Engineer: The target is an Ecp2 effector protein domain-containing protein from Pleosporales: MRGLSLTRTTTTLLLALGAGLATGDDTVTSGRIKVQLFAAPGYLSEVSVDAYNNVCLSLDNNLIDGLVQSILVGGHDVATVLQRNDSWNCRFYDNYDCEGDMDTYLTVPDGVNNLGSYGWATRIHGLRCRNFDLGDD

The starting nanobody, numbered sequentially like the target, is: QLQLVESGGGLVQAGGSMRLSCAASGFSSNAIIGWHRQAPGKQRELVAKILTDIKIYDDSVKGRFTISRDNTKNTVYLQMNSLKVEDTAVYYCAALDPEAEDHKQYWGQGTQVTVSS

Predicted structure:
């Protein structure tokens, strides 16, 4: 494929390399999920944080703290998030320690386009995500 | 390149004033920029932050400190008045730009503020 082509060795260098290096969708792994926090409703003013399995992520010292108004879990747009096929689920807490009963957190498996509709605008100070595929913790 | 450089720290007597500057090279005007501080033996804590015209202060500094932004100089200021010994800390500039592709928070190197009685 001299045209496109064969240079394929370079292109199809996509072979092993390309596939490994084309992980532009590494928003979801077995041990870590990326969570997009937005300073406005409707997925505007995006900030990305990394949530590790069953580890409380405090927003203390993160400039998005107290500004979160919408959320996407495991993707940068609604379509990608809704197409996820994993067992990640996240809780968003009104405290920095990810502690307390059901009154202290909001469960968000995929996203919320307006936290104000749930009375949760600007209330989030911590999050804990868990991958239930890992099973044995 | 994205870079934060603090300046303006030093030694000041209690009741005095000091102004810190953060040169925020490469950050957009929509970036959230703030000041944090860390006193010896304590955890880093937010002092003030600014998003567009929204200014948010820790309760311990309300009425004494003022954050402001000059977009023409790409610089954020922290005016500190009525300084107390408990304001002694290393002050860090931080920035988080929704327009940056990596969506990560950046930190400056810090500048020491020492308030003597």
């Amino acid at each position: 494929m001299r045209g496109l082509s064969l240079t394929r060795t370079t292109t199809t260098l996509l072979l092993a390399l390309g596939a490994g290096l084309a992980t532009g969708d590494d928003t979801v792994t077995s041990g870590r999920i990326k969570v997009q926090l937005f300073a406005a409703p409707g997925y505007l003013s995006e900030v990305s944080v990394d949530a590790y399995n069953n580890v409380c992520l405090s927003l203390d010292n993160n400039l998005i703290d107290g500004l979160v108004q919408s959320i996407l879990v495991g993707g940068h747009d609604v379509a990608t998030v809704l197409q996820r096929n994993d067992s990640w689920n996240c809780r968003f807490y009104d405290n920095y320690d990810c502690e307390g009963d059901m009154d202290t957190y909001l469960t968000v498996p995929d996203g919320v386009n307006n936290l104000g509709s749930y009375g949760w605008a600007t209330r989030i100070h911590g999050l804990r995500c868990r991958n239930f595929d890992l099973g044995d913790d | 390149q994205l870079q934060l450089v603090e300046s303006g720290g030093g030694l000041v007597q209690a009741g005095g004033s000091m102004r810190l500057s953060c040169a925020a090279s490469g950050f957009s005007s929509n970036a959230i920029i703030g000041w944090h501080r860390q006193a010896p033996g304590k955890q880093r804590e937010l002092v003030a932050k600014i998003l567009t015209d929204i200014k948010i202060y820790d309760d311990s500094v309300k009425g004494r400190f003022t954050i402001s932004r000059d977009n023409t100089k790409n610089t954020v200021y922290l005016q500190m008045n009525s300084l107390k010994v408990e304001d002694t800390a290393v002050y860090y500039c931080a920035a988080l730009d929704p327009e940056a592709e990596d969506h990560k928070q950046y930190w400056g190197q810090g500048t020491q503020v020492t308030v003597s009685s």

Analyst: Every structure and binding effect here is a computational prediction, not a measurement.

Engineer: Does A95→F/H103→F, in the binder's CDR3, leave binding intact?

Analyst: A95 grazes target L63, while H103 rests on the target's E46, V47 and S48 strand. Predicted binding is severely impaired, so the start remains the working design. No reliable pose emerges, and neither swap can be blamed alone.

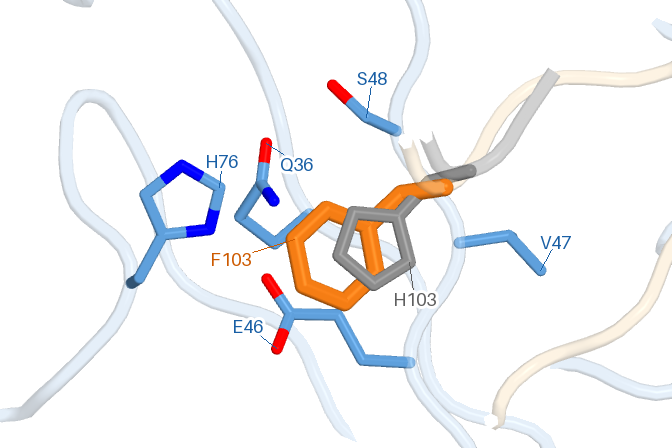
H103→F, with the old side chain gray, the new one orange, and target Q36, E46, V47, S48 and H76 blue. Only one of the repeated predictions is pictured each time, with dashes for its possible hydrogen bonds; the discussion ignores those that don't recur across predictions.

Engineer: How does L51→Y in CDR2 compare with the working design?

Analyst: L51 only brushes target L67. The mutant probably outperforms the start and becomes the working design. Tyrosine packs against target A39 and L67 and hydrogen-bonds to S45, suggesting that both its ring and its hydroxyl are useful.

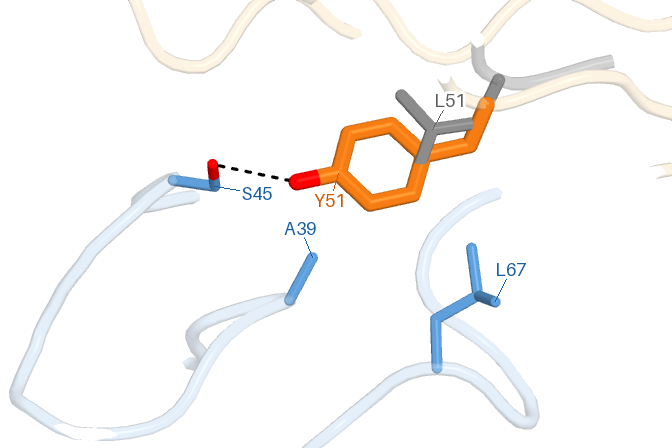
L51→Y beside target A39, S45 and L67.

Engineer: Is I33→M in CDR1 an upgrade or a downgrade?

Analyst: I33 hardly reaches target L63. The prediction is a sideways move, so isoleucine stays. Methionine is just as peripheral, which may explain why, although binder R44 picks up contact with target N61.

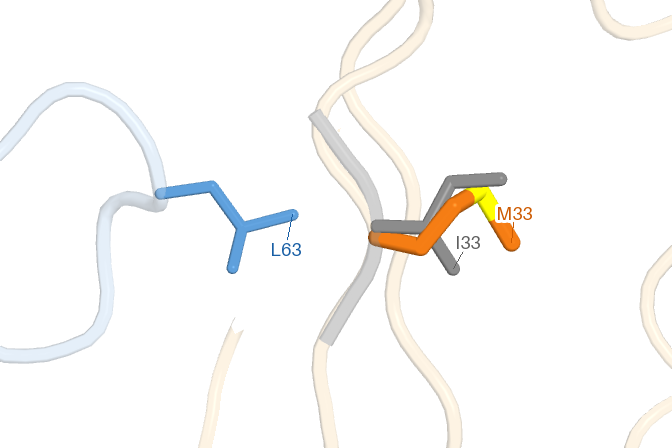
I33→M near target L63.

Engineer: Does binding survive I32→M/H103→S?

Analyst: I32, in CDR1, lies against target L63, I64 and L67. H103 covers target E46, V47 and S48, hydrogen-bonding to that strand's backbone. Predicted binding survives and improves, so both swaps are kept. Methionine holds the same hydrophobic partners and adds target V47, while serine only skims the strand, and binder H36, L96 and P98 lose some packing. Methionine's flexible reach may outweigh those losses, but the swaps cannot be credited separately.

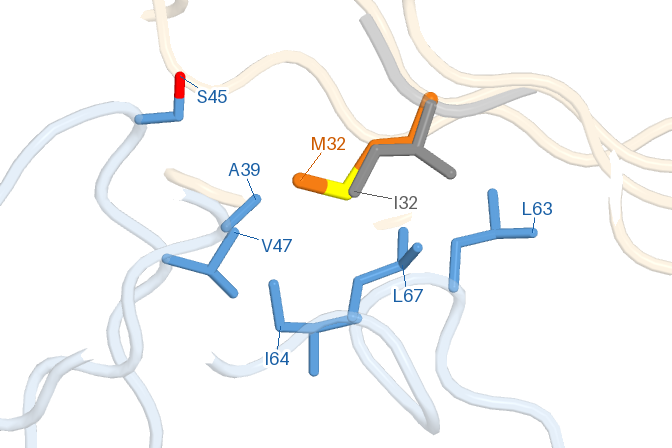
I32→M among target V47, L63, I64 and L67.

Engineer: Evaluate G34→F in CDR1 against the working design.

Analyst: G34 makes glancing contact with target L63. The mutant probably underperforms by a wide margin and is dropped. It has no dependable pose; perhaps a ring cannot fit where glycine had no side chain.

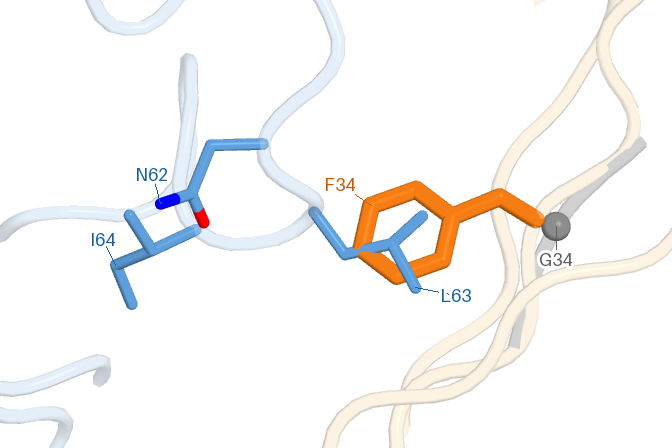
G34→F laid onto the earlier design's pose, with target N62, L63 and I64.

Engineer: Is S29→V a step up or down?

Analyst: S29, in CDR1, has no lasting contact with the target. The modelled effect is neutral, so serine stays. Valine finds no partner either, presumably because the position lies outside the interface.

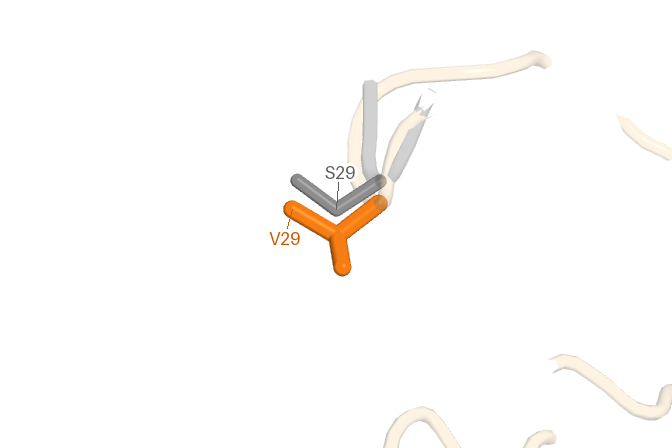
S29→V, with no target residue close enough to draw.

Engineer: Does A95→I leave binding intact?

Analyst: A95 sits at the fringe of target L63. Predicted binding is essentially untouched, and alanine stays. Isoleucine still only grazes L63, so its extra bulk seems to add little, though binder Y51 gains packing against target S45.

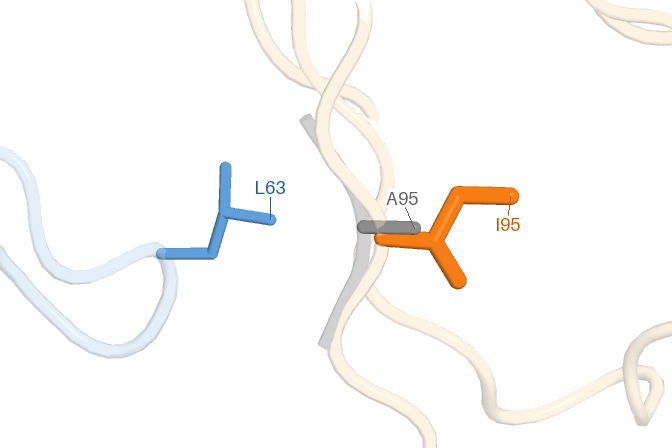
A95→I near target L63.

Engineer: How does I33→L/P98→N measure up?

Analyst: I33 brushes target L63, and P98, in CDR3, rests on target S45. The mutant probably underperforms the working design and is set aside. Leucine remains marginal, while asparagine only skims target S45, E46 and V47. Binder S103 gains contact with target V47 and a hydrogen bond to the S48 backbone. Losing proline's rigidity could be the cost, but this pair does not isolate it.

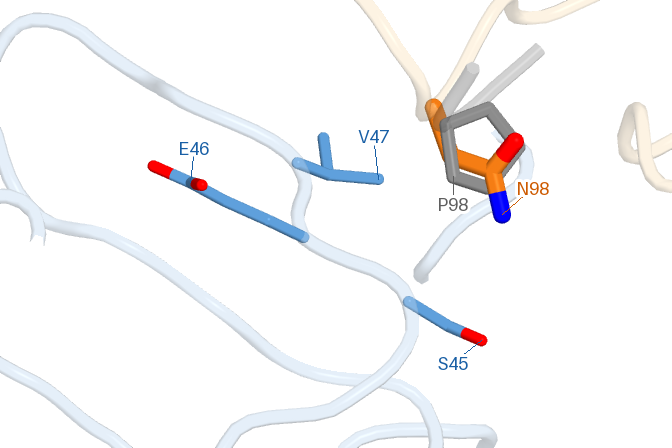
P98→N beside target S45, E46 and V47.

Engineer: And P98→L alone, upgrade or downgrade?

Analyst: Proline again starts against target S45. This is a large predicted downgrade, so proline stays. Leucine still meets S45, and binder S103 gains target V47, but binder M32 loses V47 and binder Y51 loses target L67. Proline restricts the backbone, and may hold CDR3 in a shape that seats those other side chains.

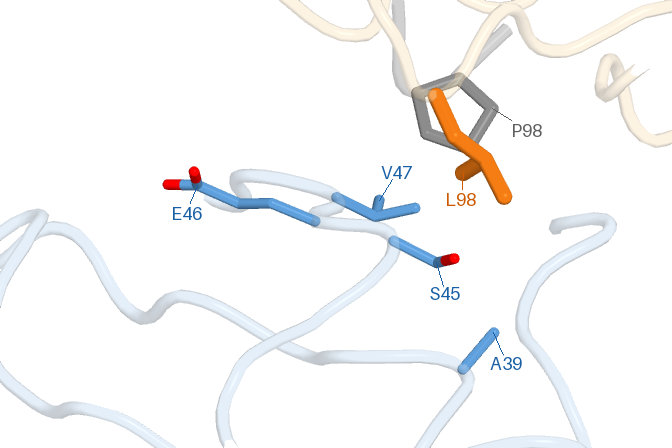
P98→L with target A39, S45, E46 and V47.

Engineer: Does binding hold with M32→A/Y51→L?

Analyst: M32 spans target V47, L63, I64 and L67, while Y51 meets target A39 and L67 and hydrogen-bonds to S45. No, computed binding falls sharply, and neither swap is kept. There is no trustworthy pose. Shrinking both side chains plausibly strips away much hydrophobic packing, along with the hydroxyl's bond.

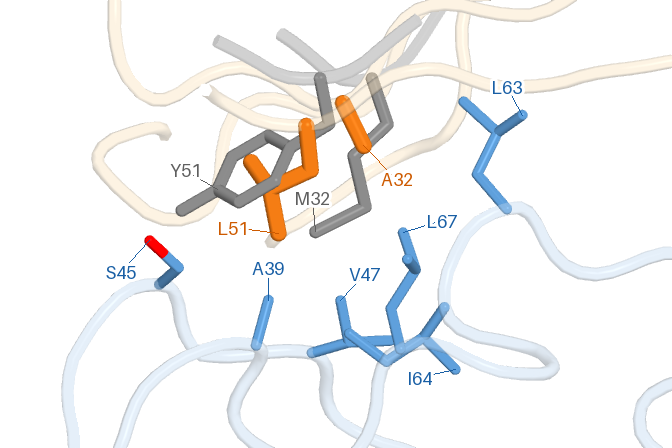
M32→A/Y51→L with target A39, S45, V47, L63, I64 and L67.

Engineer: Assess L96→E in CDR3 against the working design.

Analyst: L96 nestles against target V47 and L63. The mutant probably falls far short, so leucine stays. Glutamate reaches the same residues, but likely pays for pulling a charged group out of water and placing it against hydrocarbon.

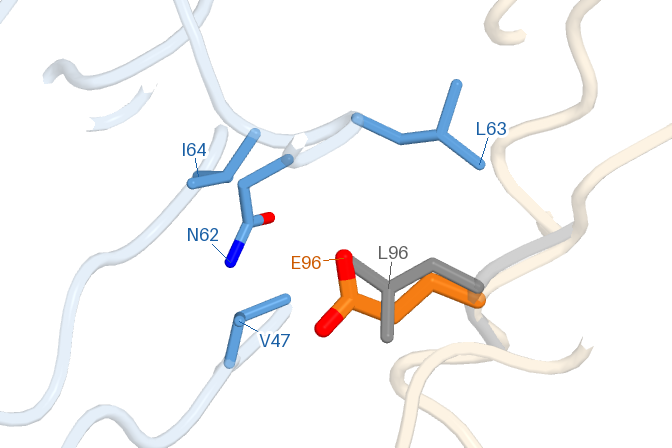
L96→E among target V47, N62, L63 and I64.

Engineer: Which way does A94→F move binding?

Analyst: A94, in CDR3, now makes only light contact with target L63. The prediction is a steep downgrade, and alanine stays. No convincing pose is available to explain it, though the ring may crowd L63 or the binder's own neighbouring residues.

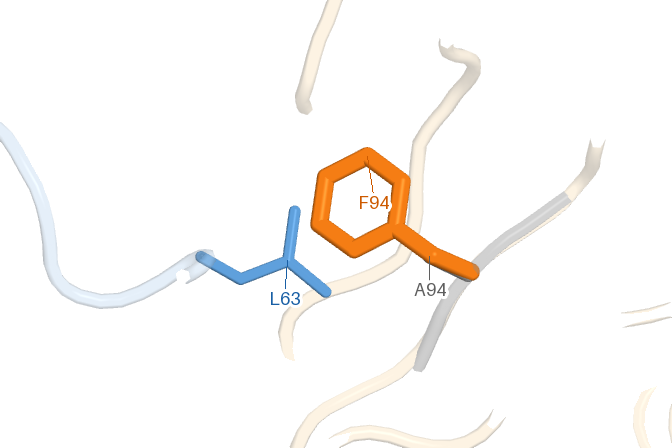
A94→F laid onto the earlier design's pose, with target L63.

Engineer: Does M32→Y preserve binding?

Analyst: M32 bridges target V47 and the loop bearing L63, I64 and L67. No, predicted binding is impaired, so methionine stays. Tyrosine keeps those partners, adds target A39 and hydrogen-bonds to the S45 backbone. Binder Y51 and P98 also gain packing, on target S45 and E46 respectively. However, Y51 leaves target L67 and binder L96 leaves target L63, so the rigid ring may displace more valuable contacts than it adds.

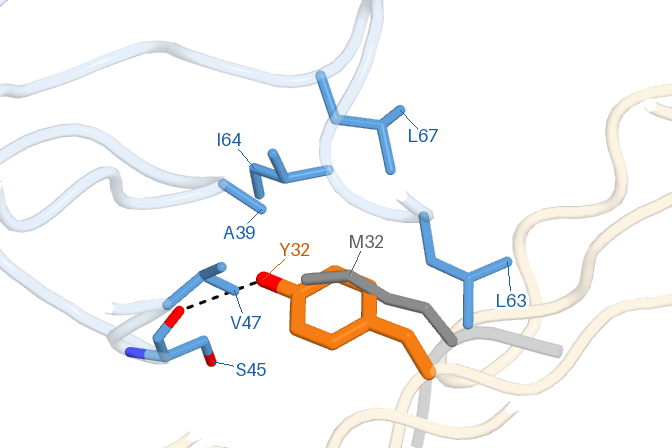
M32→Y with target A39, S45, V47, L63, I64 and L67.

Engineer: How does M32→L compare?

Analyst: It replaces the same bridge between target V47 and the loop. It probably underperforms the working design badly and is dropped. Leucine retains the loop contacts but misses V47, and binder Y51 loses target L67, although binder S103 settles against target V47 and S48. A shorter, branched chain apparently fits this patch less well.

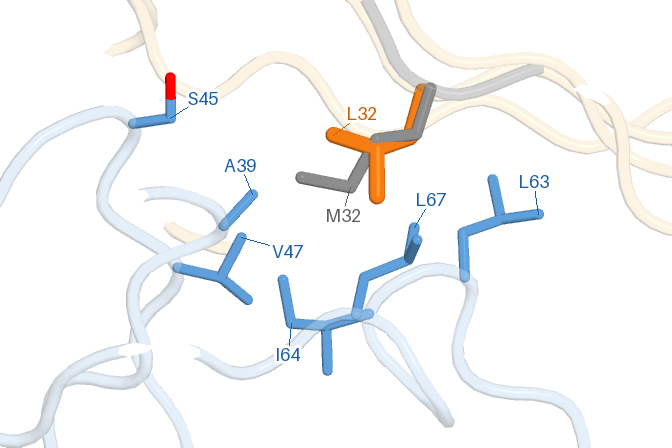
M32→L among target V47, L63, I64 and L67.

Engineer: Is A100→L in CDR3 an upgrade or a downgrade?

Analyst: A100 has no consistent target contact. The swap is a predicted upgrade and joins the working design. Leucine has no steady partner either, but binder S103 now packs against target S48 and hydrogen-bonds to its backbone. Direct contacts do not explain the gain; a shift in CDR3's shape might.

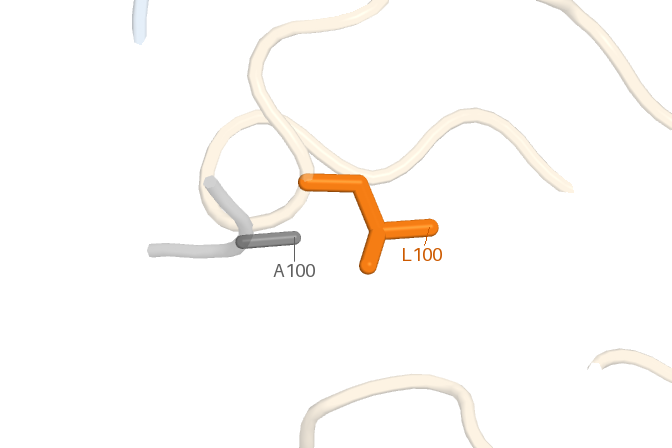
A100→L, with no target residue close enough to draw.

Engineer: Which design ranks highest overall?

Analyst: The one carrying I32→M/L51→Y/A100→L/H103→S, which has a confidently modelled interface and is predicted to bind far better than the start: QLQLVESGGGLVQAGGSMRLSCAASGFSSNAMIGWHRQAPGKQRELVAKIYTDIKIYDDSVKGRFTISRDNTKNTVYLQMNSLKVEDTAVYYCAALDPELEDSKQYWGQGTQVTVSS

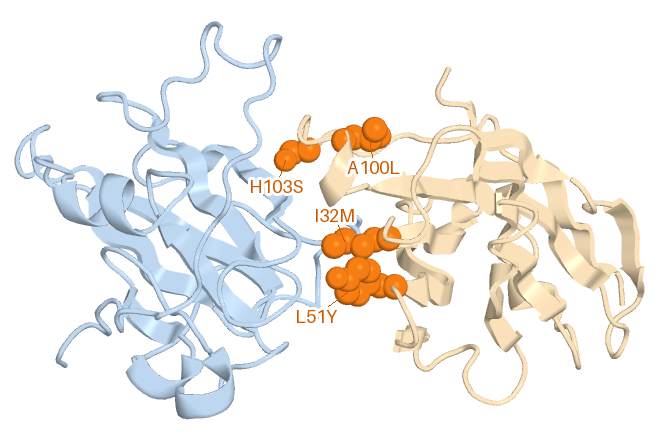
The final complex, with the target pale blue, the binder pale orange and side chains that differ from the start as orange spheres.

Engineer: What does this target want from a binder?

Analyst: The predictions favor hydrophobic cover over target V47, L63, I64 and L67. On the binder, that means flexible methionine at 32, nonpolar leucine at 96, and tyrosine at 51, which also hydrogen-bonds to target S45. Around them, binder R44, K49 and Q105, never swapped here, supply hydrogen bonds to the target loop at N61, L63 and D65.

In CDR3, they favor proline at 98 and leucine at 100, possibly for loop shape, and accommodate a small serine at 103 beside the target strand. They argue against phenylalanine at 34 or 94, negative charge at 96, and leucine or tyrosine at 32, where fitting alongside neighbouring side chains seems to matter more than adding contacts.